The target is a bacterial GIY-YIG nuclease family protein, possibly a single domain of it.

Target sequence: MKNVTYILKCSDNSLYTGWTNDIKHRLKMHNEGKGAKYTRGRGPVELVYLEEFDTKQEAMSKEAKIKRLTRKEKLLLIENYQQEQKLNLEH

Starting minibinder sequence: SEAAEKALDAKIVKGLGDYTHELEEPDTLEEIEAIQKKYAKVVELAENAPNPEKYAILVEYSIDTVKETAKLVIADELKKAAKKLNQ

Predicted complex (target, then binder):
Amino acid sequence: MKNVTYILKCSDNSLYTGWTNDIKHRLKMHNEGKGAKYTRGRGPVELVYLEEFDTKQEAMSKEAKIKRLTRKEKLLLIENYQQEQKLNLEH
Amino acid sequence: SEAAEKALDAKIVKGLGDYTHELEEPDTLEEIEAIQKKYAKVVELAENAPNPEKYAILVEYSIDTVKETAKLVIADELKKAAKKLNQ
């Protein structure tokens, strides 16, 4: 299983940052209202950022750094990620 | 030894990961306090490790997570109280 740092966009447009070693399971938990207190009642959630790491420490460290960002900085990070995903799909 | 350092590192990182995941669950301040007590030794291990700077950002994050979760729990209690006053 891959260690990841991720960002969710909630139904109220708020952003939630997390880490996991099983993103498929974690997304299911968030959408079932079992993932985190913050995301309860803000579902459905959309995965808008994903970064993979070899270790839990790296994923946790990146999560911590992202949570210190402003909303504007998080949106820029998400935009850059999504542009890279779009370019990779076109190639 | 190198093996002992790797075992301690794995214990600290796993413990801090589990801690921050569990802190996403509680509905009460009492539940938050119970989780803090459960993981107090892991935080102590990280702070007293031979190279504590390695875990500094993770320890700071655990503190921030307790504060953020407590704010969510308190906000829920304030919403309940406000709703009661409007009835």

Nothing here comes from a binding experiment: every structure and every outcome is a prediction.

The starting binder serves as the reference, and the first design changes it by H21Y. By the model's reckoning, this variant is a weaker binder than the reference. H21, in the binder's first helix, lies against the target's strand residue W19 and hydrogen bonds with it, including with its backbone. Tyrosine is also aromatic and polar, but its longer reach may spoil that geometry. The variant has no reliable placement on the target, so its contacts are unknown.

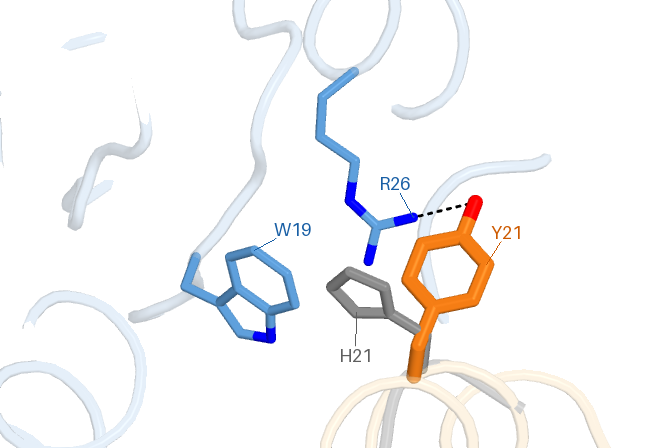
H21Y beside target W19 and R26, with the old side chain in gray, the new one in orange and target residues in blue. Throughout, dashed lines are the polar contacts of just the one model drawn; only those that persist from model to model count as bonds in the text.

The next design combines K14F in the first helix with E60A in the third. It is predicted to bind the target worse. In the reference, K14 has no lasting contact with the target, while E60 forms a salt bridge with target R68. Alanine cannot keep that bridge, but with both changes made together and the new complex uncertain, neither can take the blame alone.

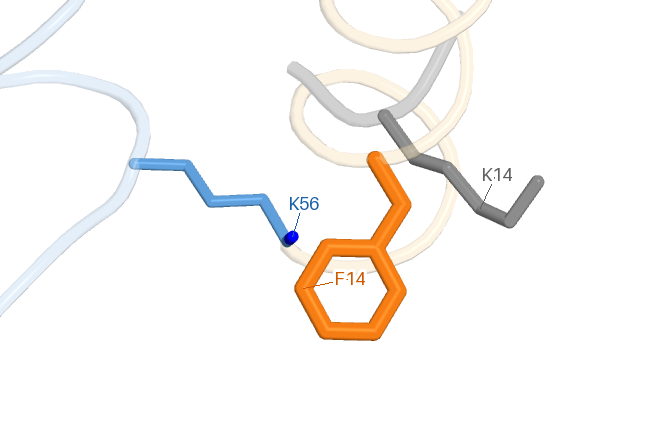
K14F shown with target K56.

With D27Y, the binder seems from the prediction to hold the target less strongly than the reference does. D27 sits in the loop after the first helix and pairs with target K37 and R40. Where the tyrosine would settle is unclear, but removing a negative charge from between these basic side chains is a plausible cost.

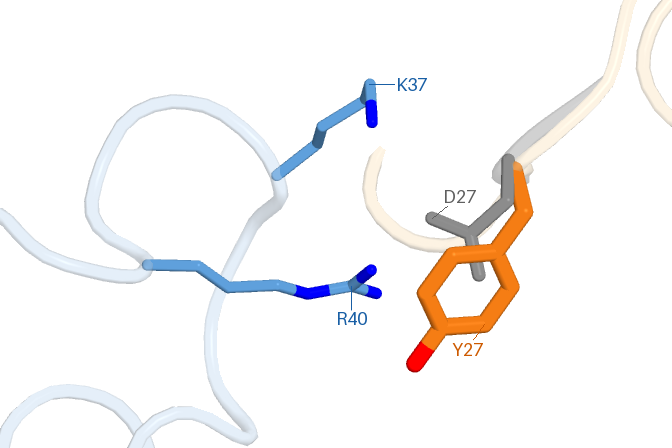
D27Y with target K37 and R40, the variant overlaid on the reference's pose.

E24F and L58I together make what the model reckons a far weaker binder. E24, in the first helix, hydrogen bonds to target Y16, forms a salt bridge with R26, rests against A36 and shares a backbone hydrogen bond with K37, though it also lies near the like-charged target E63. L58, in the third helix, leans on target M60. The variant's binding mode is unresolved. Phenylalanine cannot supply the polar bonds of a carboxylate, which makes it a suspect, but its effect is not separated from that of L58I.

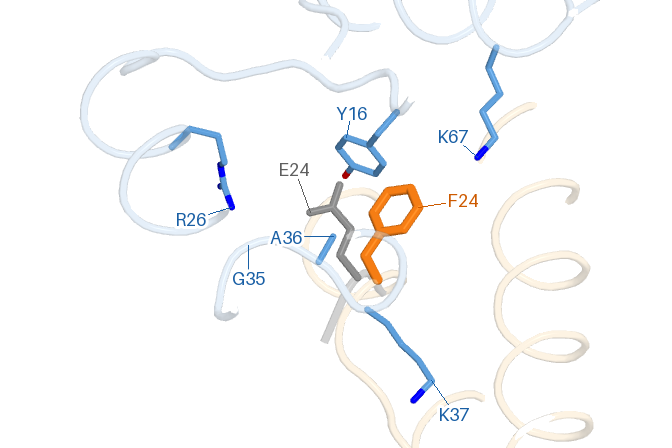
E24F among target Y16, R26, G35, A36, K37 and K67.

The P26D variant is expected to bind far worse. The binder's loop residue P26 only grazes target K37, and the model cannot place the variant with confidence, so contacts do not explain the size of the loss. Aspartate might alter the loop's shape, or crowd more negative charge among the binder's E24, E25 and D27.

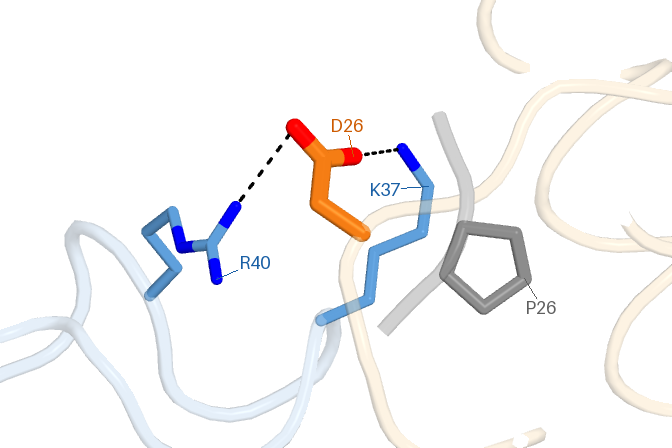
P26D beside target K37 and R40.

A design carrying Y55L and E60R, both in the third helix, appears in the model to bind about as strongly as the reference. Position 55 brushes target Q57 as either tyrosine or leucine. The charge reversal at position 60 removes the salt bridge to target R68 and leaves no steady contact in its place. That bridge therefore looks dispensable, unless Y55L compensates for it. Neither change is kept.

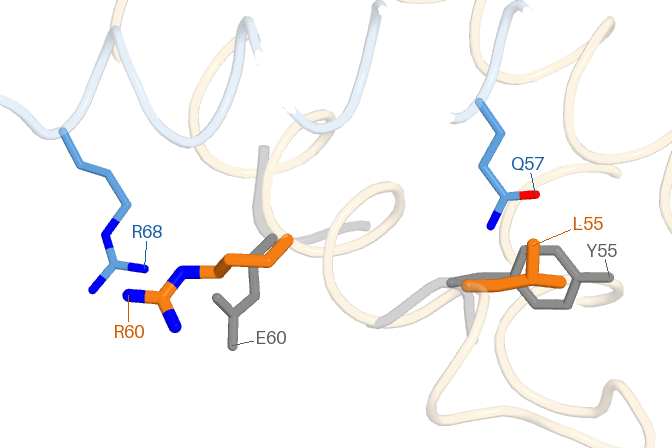
E60R and Y55L with target Q57 and R68.

Pairing V13H with E24V gives a far weaker binder, by the model's estimate. In the reference, V13 of the first helix nestles against target K56 and Q57. Histidine is larger and more polar, while valine at position 24 lacks the carboxylate that engages target Y16 and R26. Either could matter, and there is no dependable structure to distinguish them.

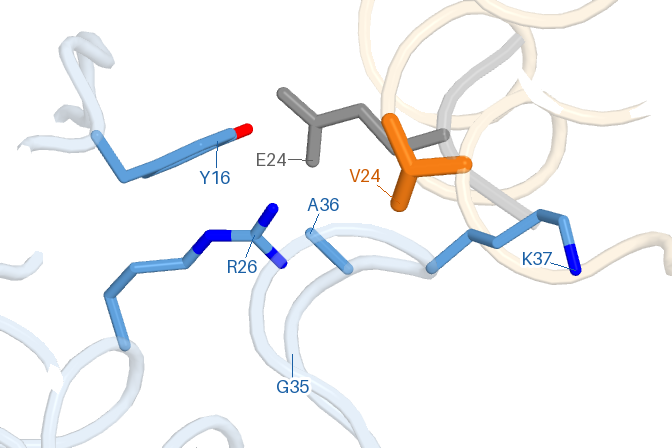
E24V among target Y16, R26, G35, A36 and K37.

The L72K variant probably binds worse, according to the prediction. L72 gives the third helix a nonpolar surface against target K37 and Y38. The new arrangement is uncertain, but a lysine here would bring a positive charge close to that of target K37 and may pack less snugly than leucine.

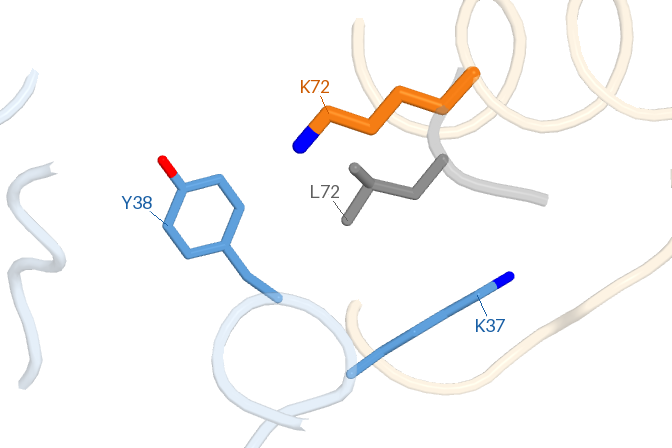
L72K beside target K37 and Y38.

With H21D, modelled binding seems far weaker than the reference's. Aspartate is short, has no ring to lay against target W19 and cannot ordinarily donate a side-chain hydrogen bond. Those differences could account for the result, although no trustworthy pose is available to confirm it. The starting sequence is still the reference.

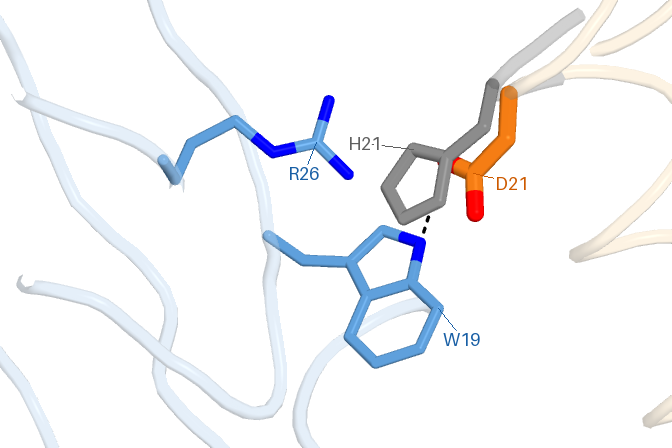
H21D beside target W19 and R26.

The next change is Y61N, and the model rates this variant a far stronger binder than the reference. Y61, in the third helix, hydrogen bonds to target E63 and K67 and presses against both, as well as A64. Asparagine keeps just the hydrogen bond to E63 and the contact with A64. Elsewhere, binder V13 now reaches target M60, and binder E24 is no longer close to the negative charge of target E63. The smaller side chain may let the helices settle together more comfortably, which would explain how a residue can touch less and serve better. This design becomes the reference.

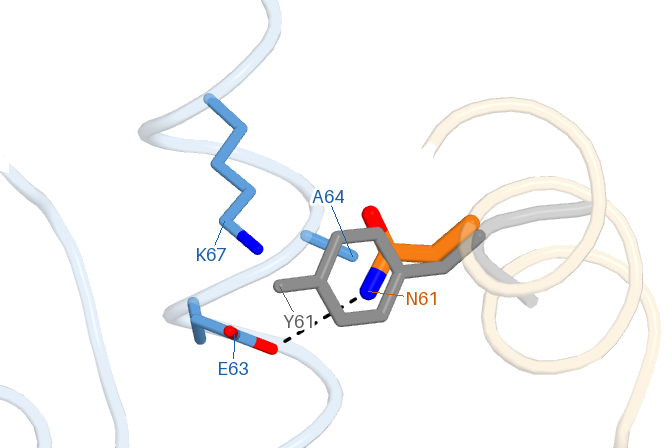
Y61N with target E63, A64 and K67.

Adding I57W to the new reference is predicted to make binding far worse. I57, one helical turn from N61, fits against target A64 and K65. Tryptophan leaves A64 and lies on K65 and R68 instead. Binder L58 also loses touch with target Q57, and binder E24 is again near target E63. The bulky ring appears to disturb the fit beyond its own site.

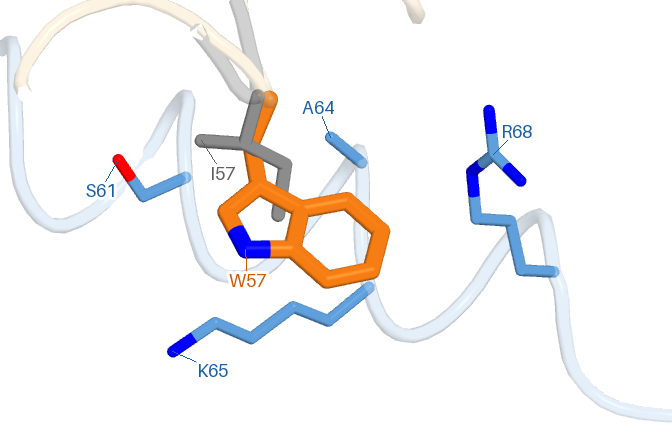
I57W with target S61, A64, K65 and R68.

The H21E variant seems, as computed, to bind less strongly than the reference. Glutamate gives up histidine's packing and hydrogen bonding with target W19 and forms a salt bridge with target R26. Meanwhile binder E24 loses its own bridge to R26, though it gains packing against target Y16, and binder L58 parts from target Q57. In effect R26 only switches partners, which probably does little to repay the loss at W19.

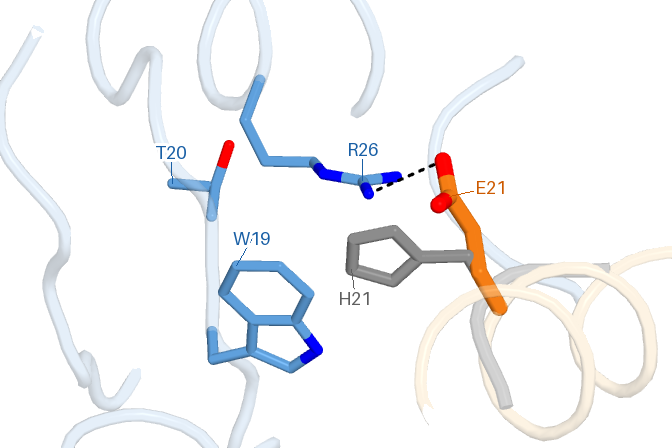
H21E with target W19, T20 and R26.

H21I also yields a weaker binder by the model's reckoning. Isoleucine still rests on target W19, but the hydrogen bonds are gone. Binder E24 gains contact with target Y16 and a salt bridge to K67, while drawing near the like-charged E63. Nonpolar contact alone seems insufficient at position 21, and the comparison with tyrosine, aspartate and glutamate suggests that histidine suits W19 through shape and hydrogen bonding together.

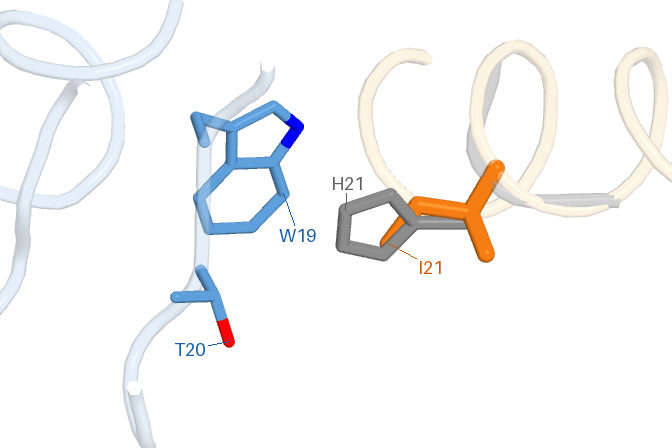
H21I beside target W19 and T20.

The design with A3E and Q36A is expected to bind about as well as the reference. These positions, in the first and second helices, make no sustained contact with the target before or after the changes, which fits the unchanged outcome. Neither change is carried forward.

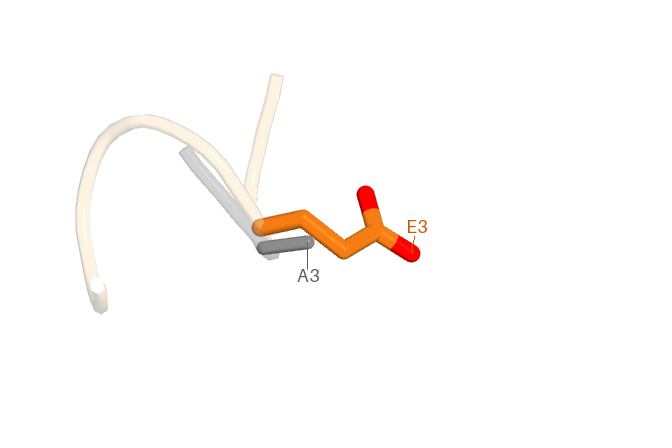
A3E, with no target residue near enough to be drawn.

It seems from the model that the T69Q variant binds more strongly than the reference. T69, in the third helix, has no stable partner on the target, whereas the longer glutamine just reaches target K37. So light a touch does not fully explain the gain. Binder E24 also returns to the neighborhood of target E63, suggesting that this like-charge approach is not decisive by itself. T69Q joins Y61N in the reference.

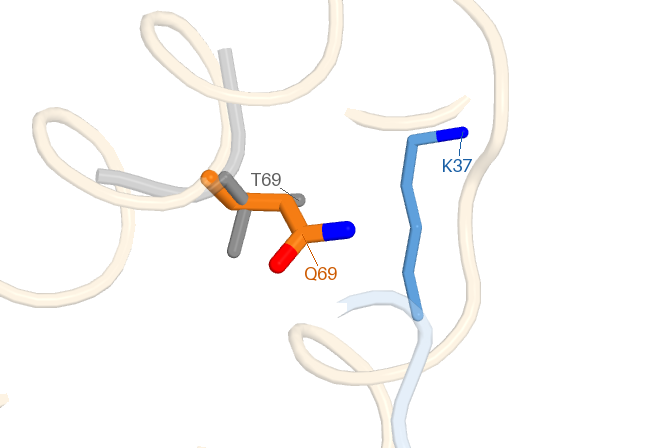
T69Q beside target K37.

K14D and P26A come next, and the model judges the combination a stronger binder. Binder K14 only skims target K56, placing positive charge near positive charge, while aspartate forms a salt bridge with it. Alanine at position 26 keeps proline's faint contact with target K37. Further salt bridges appear from binder E24 to target K67 and from binder E25 to target R26. Binder I57 gains contact with target S61, and binder E24 lifts off target A36.

The charge reversal is an attractive explanation, but no design isolates it from P26A. Proline is evidently not required in this setting, so the earlier P26D result may say more about aspartate than about losing proline. Both changes enter the reference.

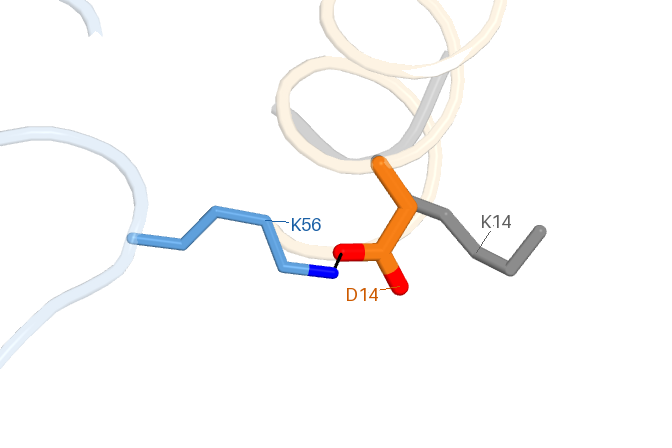
K14D beside target K56.

Made on this updated reference, I57W is predicted to bind worse. Isoleucine now lies against target S61, A64 and K65, and tryptophan again ends up on K65 and R68. Binder L58 picks up target S61 and binder D64 pairs with target R68, apparently without making up the difference. In both backgrounds, a compact side chain seems better suited to the surface around the small target A64.

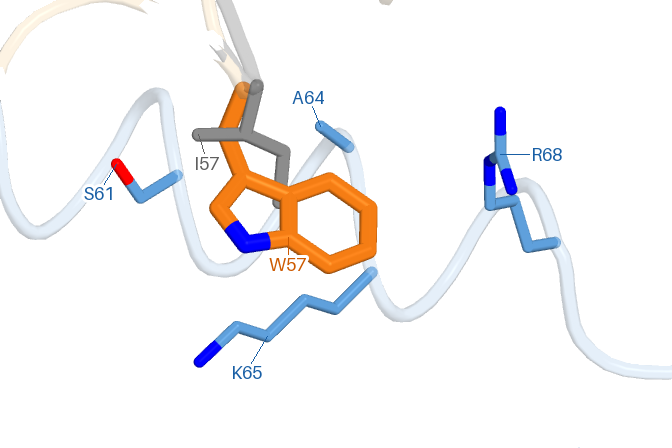
I57W among target S61, A64, K65 and R68.

The E25D variant appears in the prediction to bind about as strongly as the reference. E25, at the end of the first helix, forms a salt bridge with target R26 and a backbone hydrogen bond to target R40. The shorter aspartate keeps the hydrogen bond and moves its salt bridge to R40. Trading one arginine for another looks like an even exchange, and the reference keeps E25.

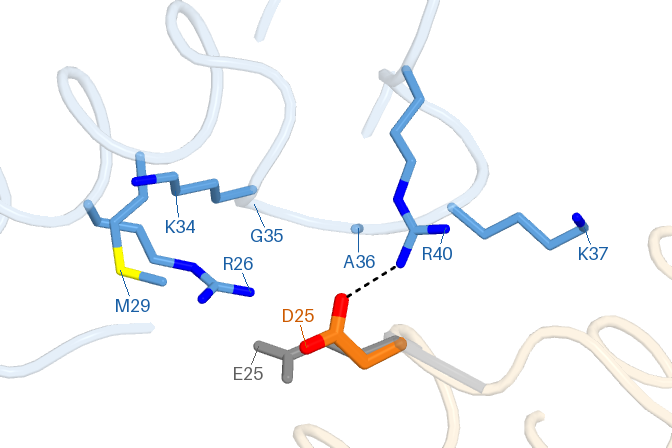
E25D among target R26, M29, K34, G35, A36, K37 and R40.

The best design overall carries K14D, P26A, Y61N and T69Q. It is predicted to bind far better than the starting sequence, and its interface is modelled with confidence.

Final sequence: SEAAEKALDAKIVDGLGDYTHELEEADTLEEIEAIQKKYAKVVELAENAPNPEKYAILVENSIDTVKEQAKLVIADELKKAAKKLNQ

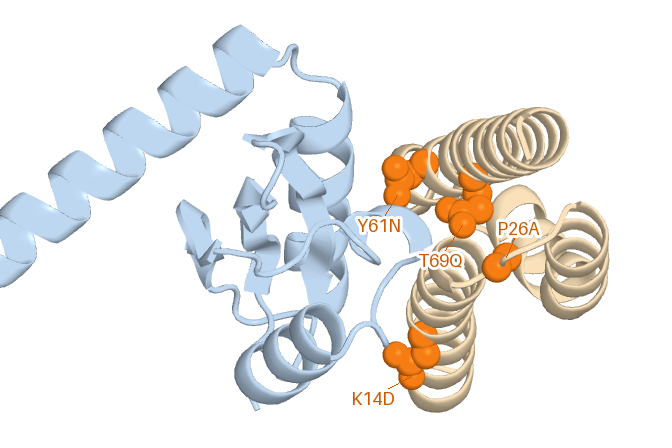
The whole final complex, with the target in pale blue, the binder in pale orange and the side chains that differ from the start as orange spheres.

Against this target, the predictions favor a binder that meets basic side chains with well-placed acids. Binder D14 faces target K56, E24 faces R26 and K67 while hydrogen bonding to Y16, and D27 faces K37 and R40. Either acid serves at position 25, and the bridge from binder E60 to target R68 appears optional. Placement matters more than net charge, since aspartate is strongly disfavored at position 26, where alanine is accepted. At position 21, histidine is preferred to every alternative tried, probably because it both packs against target W19 and hydrogen bonds to it.

Along the target helix that runs through K56 to R68, the predictions favor side chains of modest size: the binder's nonpolar V13, I57 and L58, and above all a small polar asparagine in place of tyrosine at 61. Near target K37 and Y38, they favor leucine at 72 and glutamine at 69. Binder V73 and D76 also contact K37 but are never varied, and V13, E24 and L58 are varied only alongside other changes, so their individual worth is less certain. The changes to avoid are large aromatic side chains at 57 and 61, a lysine at 72, replacement of H21, and loss of the acid at 27 and probably at 24.